# Design review: a nanobody against PqqD

The target was coenzyme PQQ synthesis protein D (PqqD) from Actinomycetes, with this sequence: MRVHASPGVSAAILADGSLVLTSELTGSNYQYSSVNAAMWIALRQHGGDCDAAANMLAVVWGADPVNARADMEMWAEELCDAGLVHIGC

The starting binder was a 117-residue nanobody: QVQLVESGGGLVQPGGSLRLSCAASRSISDFDSVGWYRQAPGKERESVASHQEGGKTYYADSVKGRFTISRDNAKNTVYLQMNSLKPEDTAVYYCTTLSLKEEDISWGQGTQVTVSS

Modelled complex:
């Protein structure tokens, strides 16, 4: 699974560590936890490769890599459903 | 872009001890997570220990009671004290950091630990 921001989507990480994604095409703002902010950083650093990004986060957090991958894929599908990313949809 | 340099690895006999150091190019008090992972040839990366947000500390079950993570903010250094070493601990050890403020996840070049008679 490879994830890329849709056109017109911008990201900001707030001082409290939360992630805000904004779509200029839909006019929507979405706020996510610091966990999702870390996922976003890892995806950007790994070219949108969910497997590579999730494996890095599992190492950083001491988490089960299978669970980390499942959580990231679930979140990426939510972002795709909201029009914020594309994953071959 | 933080630079991380691991050191303190080497060859040690079973039951021995080593202390790994990770020197950071900037203040380690700014990181949301600092930690250690290891990788042996032909095996997947394994998280070893970390200091996480909220002051939580993680240790892998395989190292609990034997390894201790610590840090010295004045020296911008993270440590891993490894006691009662076993052949199964043989790996390259990597220091890792997460900074939400800097939007970065980083790790160093690694330091080799070999436990063998």
């Amino acid at each position: 699974m490879r994830v890329h921001a849709s056109p017109g989507v911008s990201a900001a990480i707030l001082a409290d560590g939360s992630l805000v994604l904004t779509s200029e095409l839909t006019g929507s703002n979405y706020q996510y936890s610091s966990v999702n902010a870390a996922m976003w950083i890892a995806l950007r650093q790994h070219g949108g490769d969910c497997d590579a990004a999730a494996n890095m986060l599992a190492v950083v957090w001491g988490a089960d890599p299978v669970n980390a991958r499942a959580d990231m894929e679930m979140w990426a599908e939510e972002l795709c459903d909201a029009g914020l990313v594309h994953i071959g949809c | 872009q933080v630079q991380l340099v691991e050191s303190g690895g080497g060859l040690v006999q079973p039951g021995g001890s080593l202390r790994l150091s990770c020197a950071a190019s900037r203040s380690i008090s700014d990181f949301d997570s600092v930690g250690w992972y290891r990788q042996a040839p032909g095996k997947e990366r394994e998280s070893v220990a970390s200091h996480q947000e909220g002051g939580k500390t993680y240790y892998a079950d395989s190292v609990k009671g034997r390894f201790t993570i610590s840090r010295d903010n004045a020296k911008n250094t993270v440590y891993l004290q490894m006691n009662s070493l076993k052949p199964e601990d043989t790996a390259v050890y990597y220091c890792t950091t997460l900074s939400l403020k800097e939007e970065d996840i980083s790790w160093g070049q690694g330091t080799q630990v070999t436990v063998s008679s």

The site was mostly helical, running across target S34 to Q45 and N55 to W61, with loop residue G62 at one edge and the I13 to G17 segment at another. Numbering is sequential along each chain and follows no antibody scheme.

At the start, binder CDR3 residues L98, L100, E103 and I105 lay around target A38 and I41. Framework residues covered target M56 and V59, and CDR2 reached target W61 and G62. All structures and binding outcomes here were predicted, and none was measured.

1. With S50L, the target was predicted to be held far more weakly than by the starting design. Binder S50, in CDR2, had only grazed target V60, and the leucine variant could not be placed reliably. A larger side chain probably lacked room there.

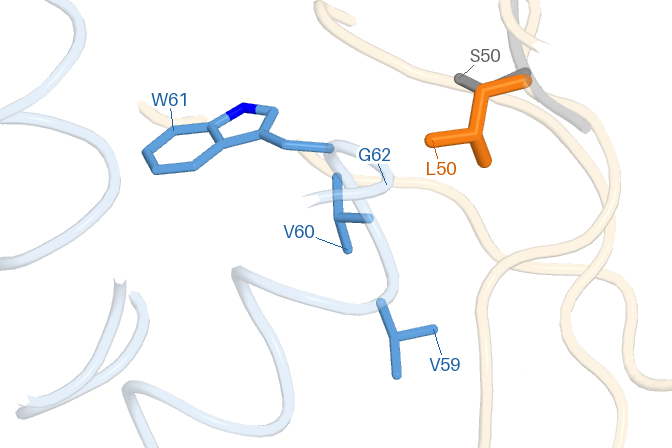
S50L overlaid on the earlier pose, with the old side chain gray, the new one orange and target V59 to G62 blue. Throughout, dashed lines are the polar contacts of just the one model drawn; only those that persist from model to model count as bonds in the text.

2. The prediction for S99E/L100T was a large impairment. In CDR3, S99 had brushed target I41, while L100 had packed against target G17, S34, A37 and A38. No dependable pose remained. Adding a charge and shortening the leucine may both have been unsuitable for this mostly nonpolar patch, but their effects were not separated.

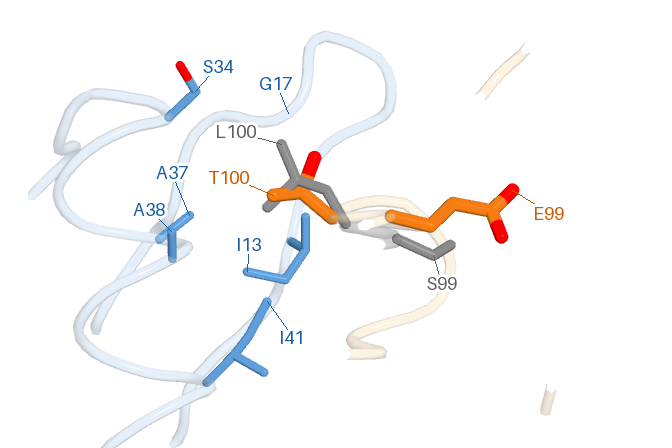
S99E/L100T beside target G17, S34, A37, A38 and I41.

3. Compared with the best design so far, the binder carrying Y58D/L100M showed a large loss of predicted affinity. Binder Y58 had rested on target G62, whereas aspartate only skimmed target W61. Methionine kept the leucine's contacts except for target G17. Binder S47 also lost its packing on target V59, and new hydrogen bonds from binder S33 and S50 to the target backbone did not compensate. Neither mutation could be blamed alone.

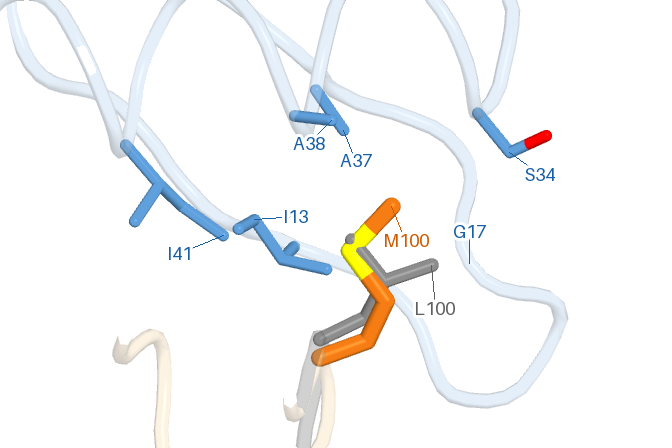
L100M beside target G17, S34, A37 and A38.

4. Predicted affinity after Y58W stood below that of the best design so far. Tryptophan extended the packing from target G62 to A63, binder S33 gained a hydrogen bond to the backbone of target V60, and binder T96 met target V59. However, binder L100 lost target G17. The larger ring may have shifted the binder at the expense of CDR3.

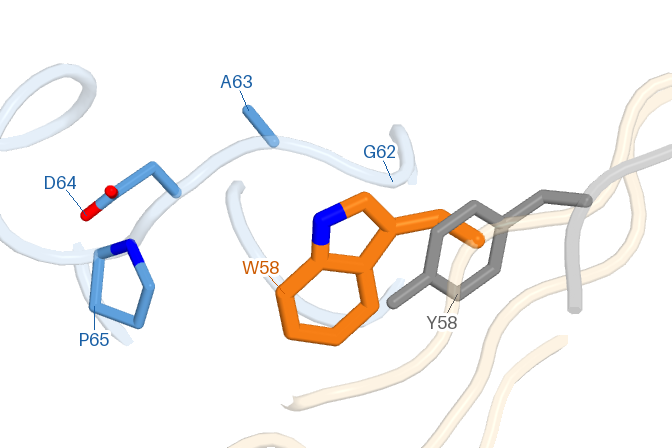
Y58W beside target G62, A63, D64 and P65.

5. The computed effect of S33P/Q52I on binding was a large reduction. In CDR1, proline packed on target V60 and W61, where serine had made only light contact with V60. In CDR2, isoleucine replaced glutamine's hydrogen bond to the backbone of target W61 with packing. Binder S50 and T96 gained contacts with target V60, but L100 came away from target G17 and A38, and I105 from target I41. A closer fit on one side apparently cost more on the other.

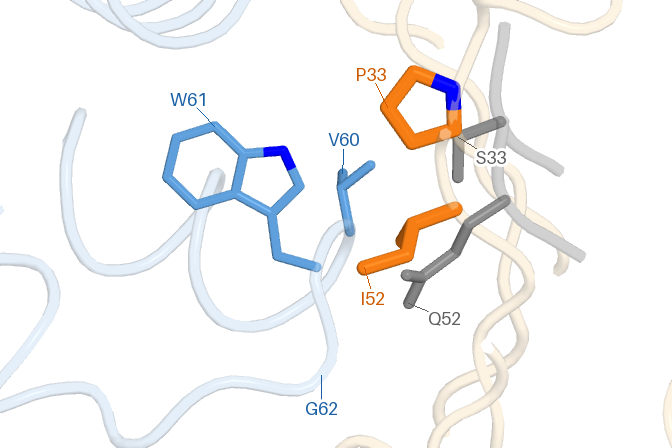
S33P/Q52I beside target V60, W61 and G62.

6. With S33A/L100I, the target was predicted to be held about equally tightly. Alanine, like serine, made little contact. Isoleucine kept target G17 and S34 and exchanged A37 and A38 for I13 and I41, while binder T96 picked up target V60. This suggested that the patch could accept another branched hydrophobic residue of leucine's size. The starting design remained the best so far.

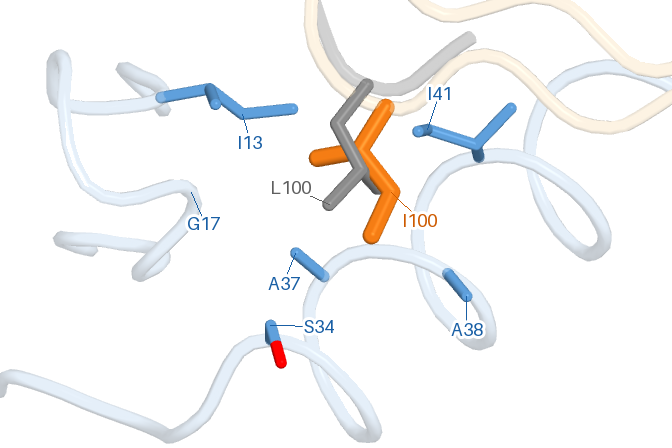
L100I beside target I13, G17, S34, A37, A38 and I41.

7. For Q52R/K101Q, the prediction was an improvement. Binder R52 packed on target W61 in place of glutamine's hydrogen bond to its backbone. Binder K101 had made no stable contact, whereas Q101 hydrogen-bonded to the backbone of target L14. Arginine lies well against aromatic rings and an amide pairs well with exposed backbone, so either could have helped. Both mutations were carried forward.

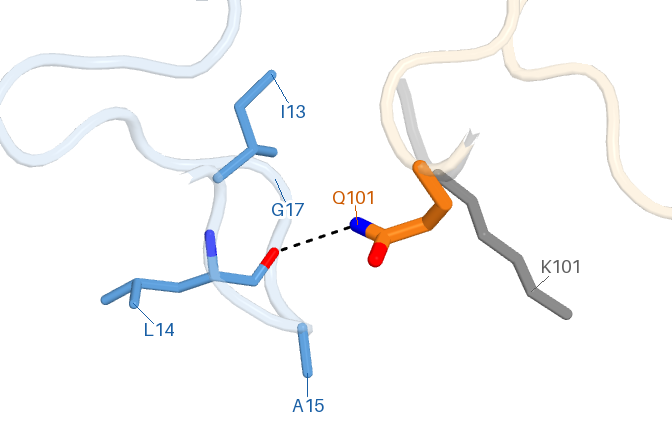
K101Q beside target I13, L14, A15 and G17.

8. Against this new best design, the binder carrying L100D showed a large loss of predicted affinity. The leucine had covered target G17, A37 and A38, and the aspartate variant found no convincing pose. Those small, uncharged residues probably offered nothing to repay the cost of stripping water from a carboxylate.

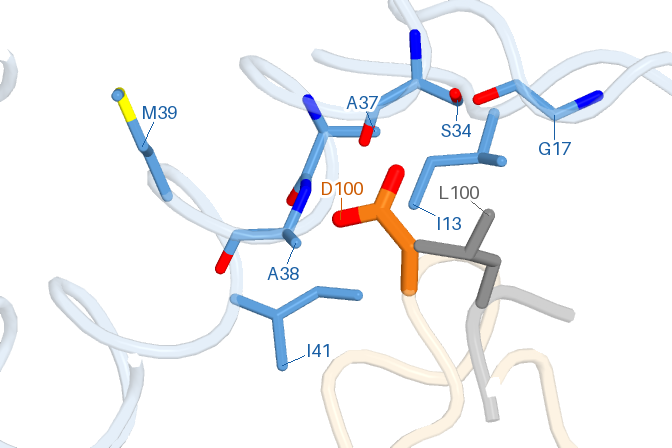
L100D overlaid on the earlier pose, beside target G17, S34, A37 and A38.

9. Modelled affinity after R52W fell below that of the best design so far. Both side chains packed on target W61, and the variant added contacts from binder R45 to target M56 and from binder L98 to target V60. The contacts did not explain the decline, though arginine's charge or flexibility may have mattered.

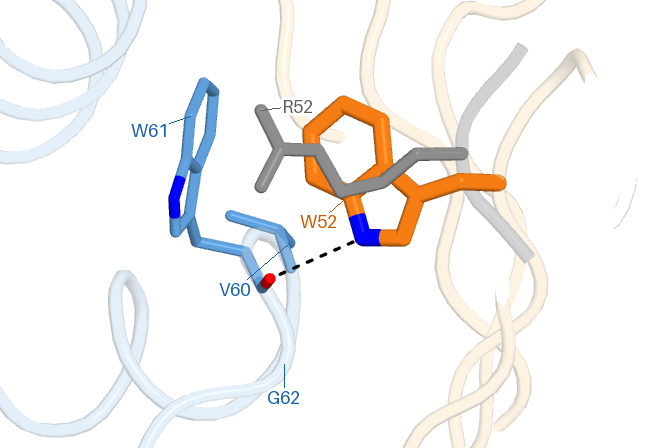
R52W beside target V60, W61 and G62.

10. The predicted effect of Q101L on binding was a reduction. Leucine packed against target A15 but could not form glutamine's hydrogen bond to the backbone of target L14. This strand seemed to reward a polar partner more than added hydrophobic surface.

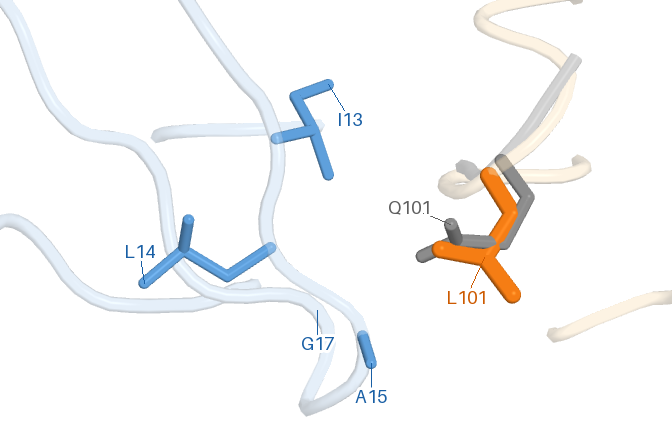
Q101L beside target I13, L14, A15 and G17.

11. With L98F, the target was expected to be held far more weakly. Binder L98 had contacted target A38 and W61, and phenylalanine reached I41 and V60 as well. Binder R45 gained contacts with target H46, A52 and M56, but S47 lost its hydrogen bond to the backbone of target V59, and L100 lost target A38. The ring probably pushed the binder into a less favorable seating.

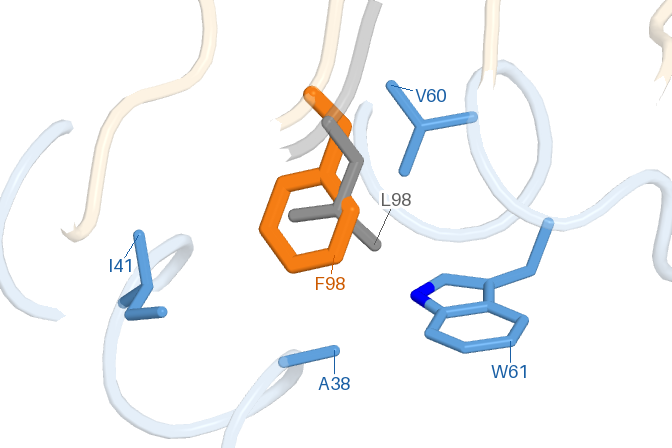
L98F beside target A38, I41, V60 and W61.

12. The prediction for S33G/E103D was a severe impairment. Aspartate kept the salt bridge to target R44 and showed a backbone hydrogen bond to it, but lost glutamate's packing on target I13 and I41. Glycine still grazed target V60, though no longer W61. Binder S47 lost its hydrogen bond to target V59, while S50 gained one to target G62 and L98 met target V60. Glutamate's extra length may have mattered, although glycine could also have loosened CDR1.

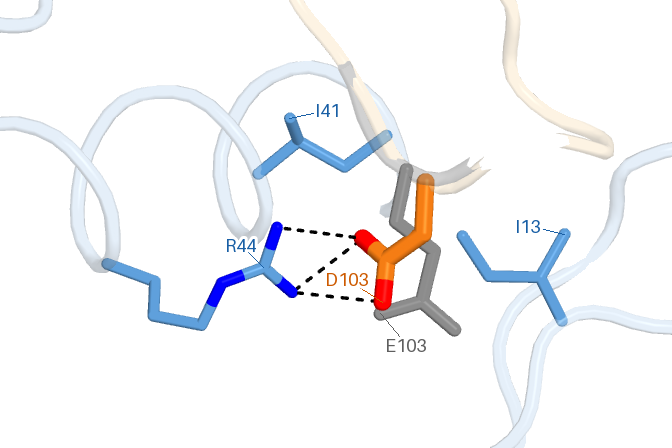
E103D beside target I13, I41 and R44.

13. Relative to the best design so far, the binder carrying L100G showed a steep loss of computed affinity. Removing the side chain that had covered target G17, A37 and A38 left no reliable pose. Since glycine added no charge, the lost packing was a likely cause, perhaps along with a more mobile loop.

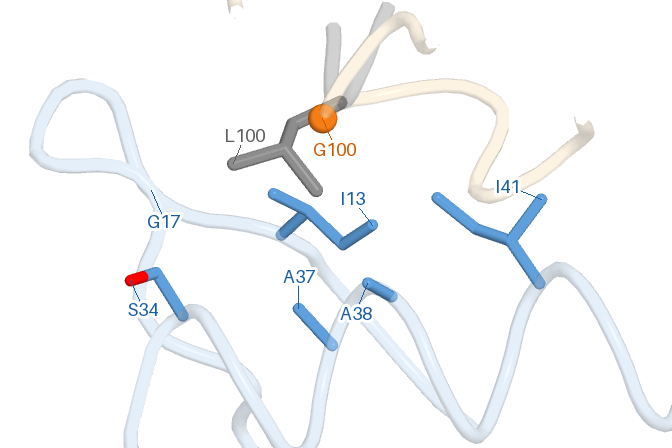
L100G overlaid on the earlier pose, beside target G17, S34, A37 and A38.

14. Predicted affinity after L98W stood far below that of the best design so far. Leucine had fitted against target A38 and W61, but the tryptophan complex could not be modelled with confidence. Together with L98F, this suggested too little space for an aromatic ring.

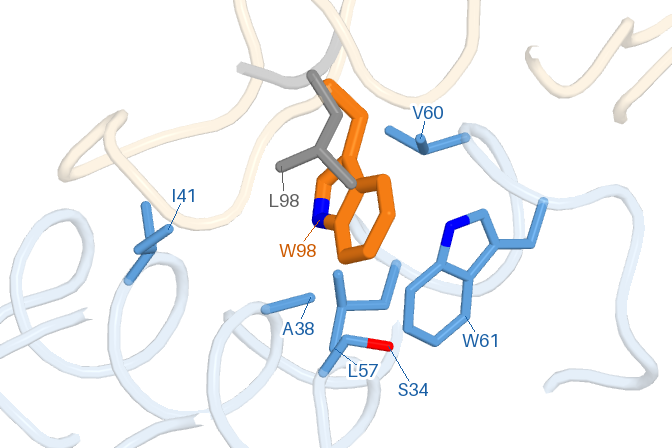
L98W overlaid on the earlier pose, beside target A38, I41, V60 and W61.

15. The computed effect of L98S on binding was a large reduction. Serine lost the packing on target A38 and W61, only brushing V60 and W61, although binder L100 regained target S34. With both larger and smaller replacements faring badly, position 98 appeared to need a mid-sized hydrophobic side chain.

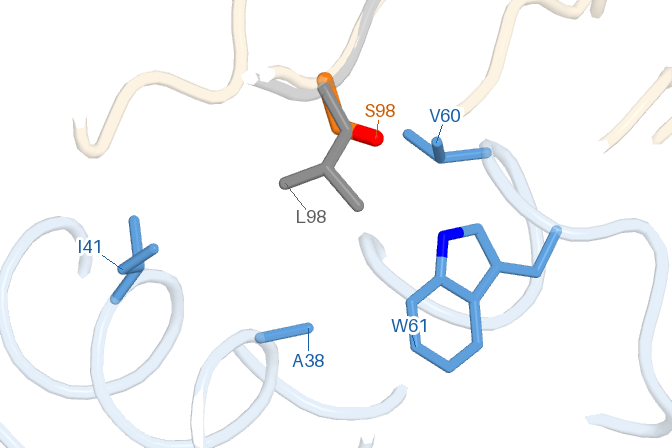
L98S beside target A38, I41, V60 and W61.

16. With Y58R, the target was predicted to be held more tightly. Arginine gave up tyrosine's packing on target G62 and touched W61 and G62 only lightly. Meanwhile, binder S33 gained a hydrogen bond to target W61, and binder S50 packed against the same residue. The benefit may have been indirect, with a flexible side chain letting these serines settle closer. Y58R was carried forward.

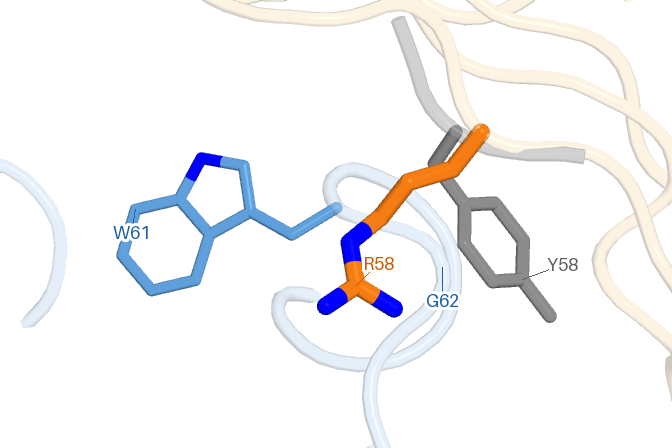
Y58R beside target W61 and G62.

17. For E53S/R58Y, the prediction was an impairment. Binder position 53 had no lasting target contact with either side chain, and the restored tyrosine returned to target G62. Binder S33 switched its hydrogen bond from target W61 to the backbone of V60, while binder R52 gained one to the backbone of target W61. The decline was consistent with undoing Y58R, though E53S could have contributed.

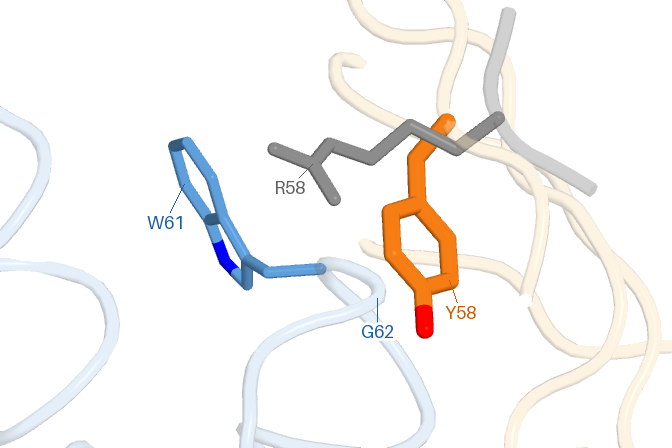
R58Y beside target W61 and G62.

The best design overall carried Q52R/Y58R/K101Q. It was predicted to bind better than the start, and its interface was modelled with confidence.

Its sequence was: QVQLVESGGGLVQPGGSLRLSCAASRSISDFDSVGWYRQAPGKERESVASHREGGKTRYADSVKGRFTISRDNAKNTVYLQMNSLKPEDTAVYYCTTLSLQEEDISWGQGTQVTVSS

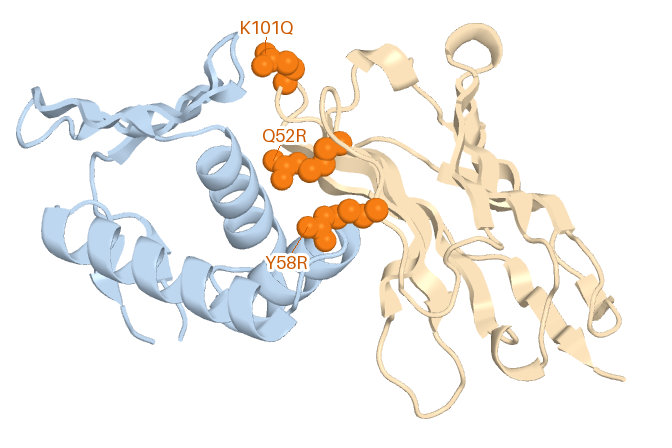
The final complex, with the target pale blue, the binder pale orange and the side chains changed by Q52R/Y58R/K101Q as orange spheres.

The predictions favored a binder anchored by mid-sized aliphatic side chains in CDR3: leucine at 98 against target A38 and W61, and leucine or possibly isoleucine at 100 over the patch around target G17 and S34. Beside them, they favored Q101 for its hydrogen bond to target L14, and probably E103, which combined a salt bridge to target R44 with packing. Around target W61, the preferred binder had arginines at 52 and 58 and small residues at 33 and 50. Binder Y37, R45 and S47 on target V59, and I105 and W107 on target M56, completed the interface but were never mutated.

The predictions disfavored aromatics or serine at binder position 98, aspartate or glycine at 100, leucine at 50 or 101, and tryptophan at 52 or 58. On this target, extra contacts from a bulkier side chain were a poor guide to predicted affinity, especially when existing CDR3 packing was lost.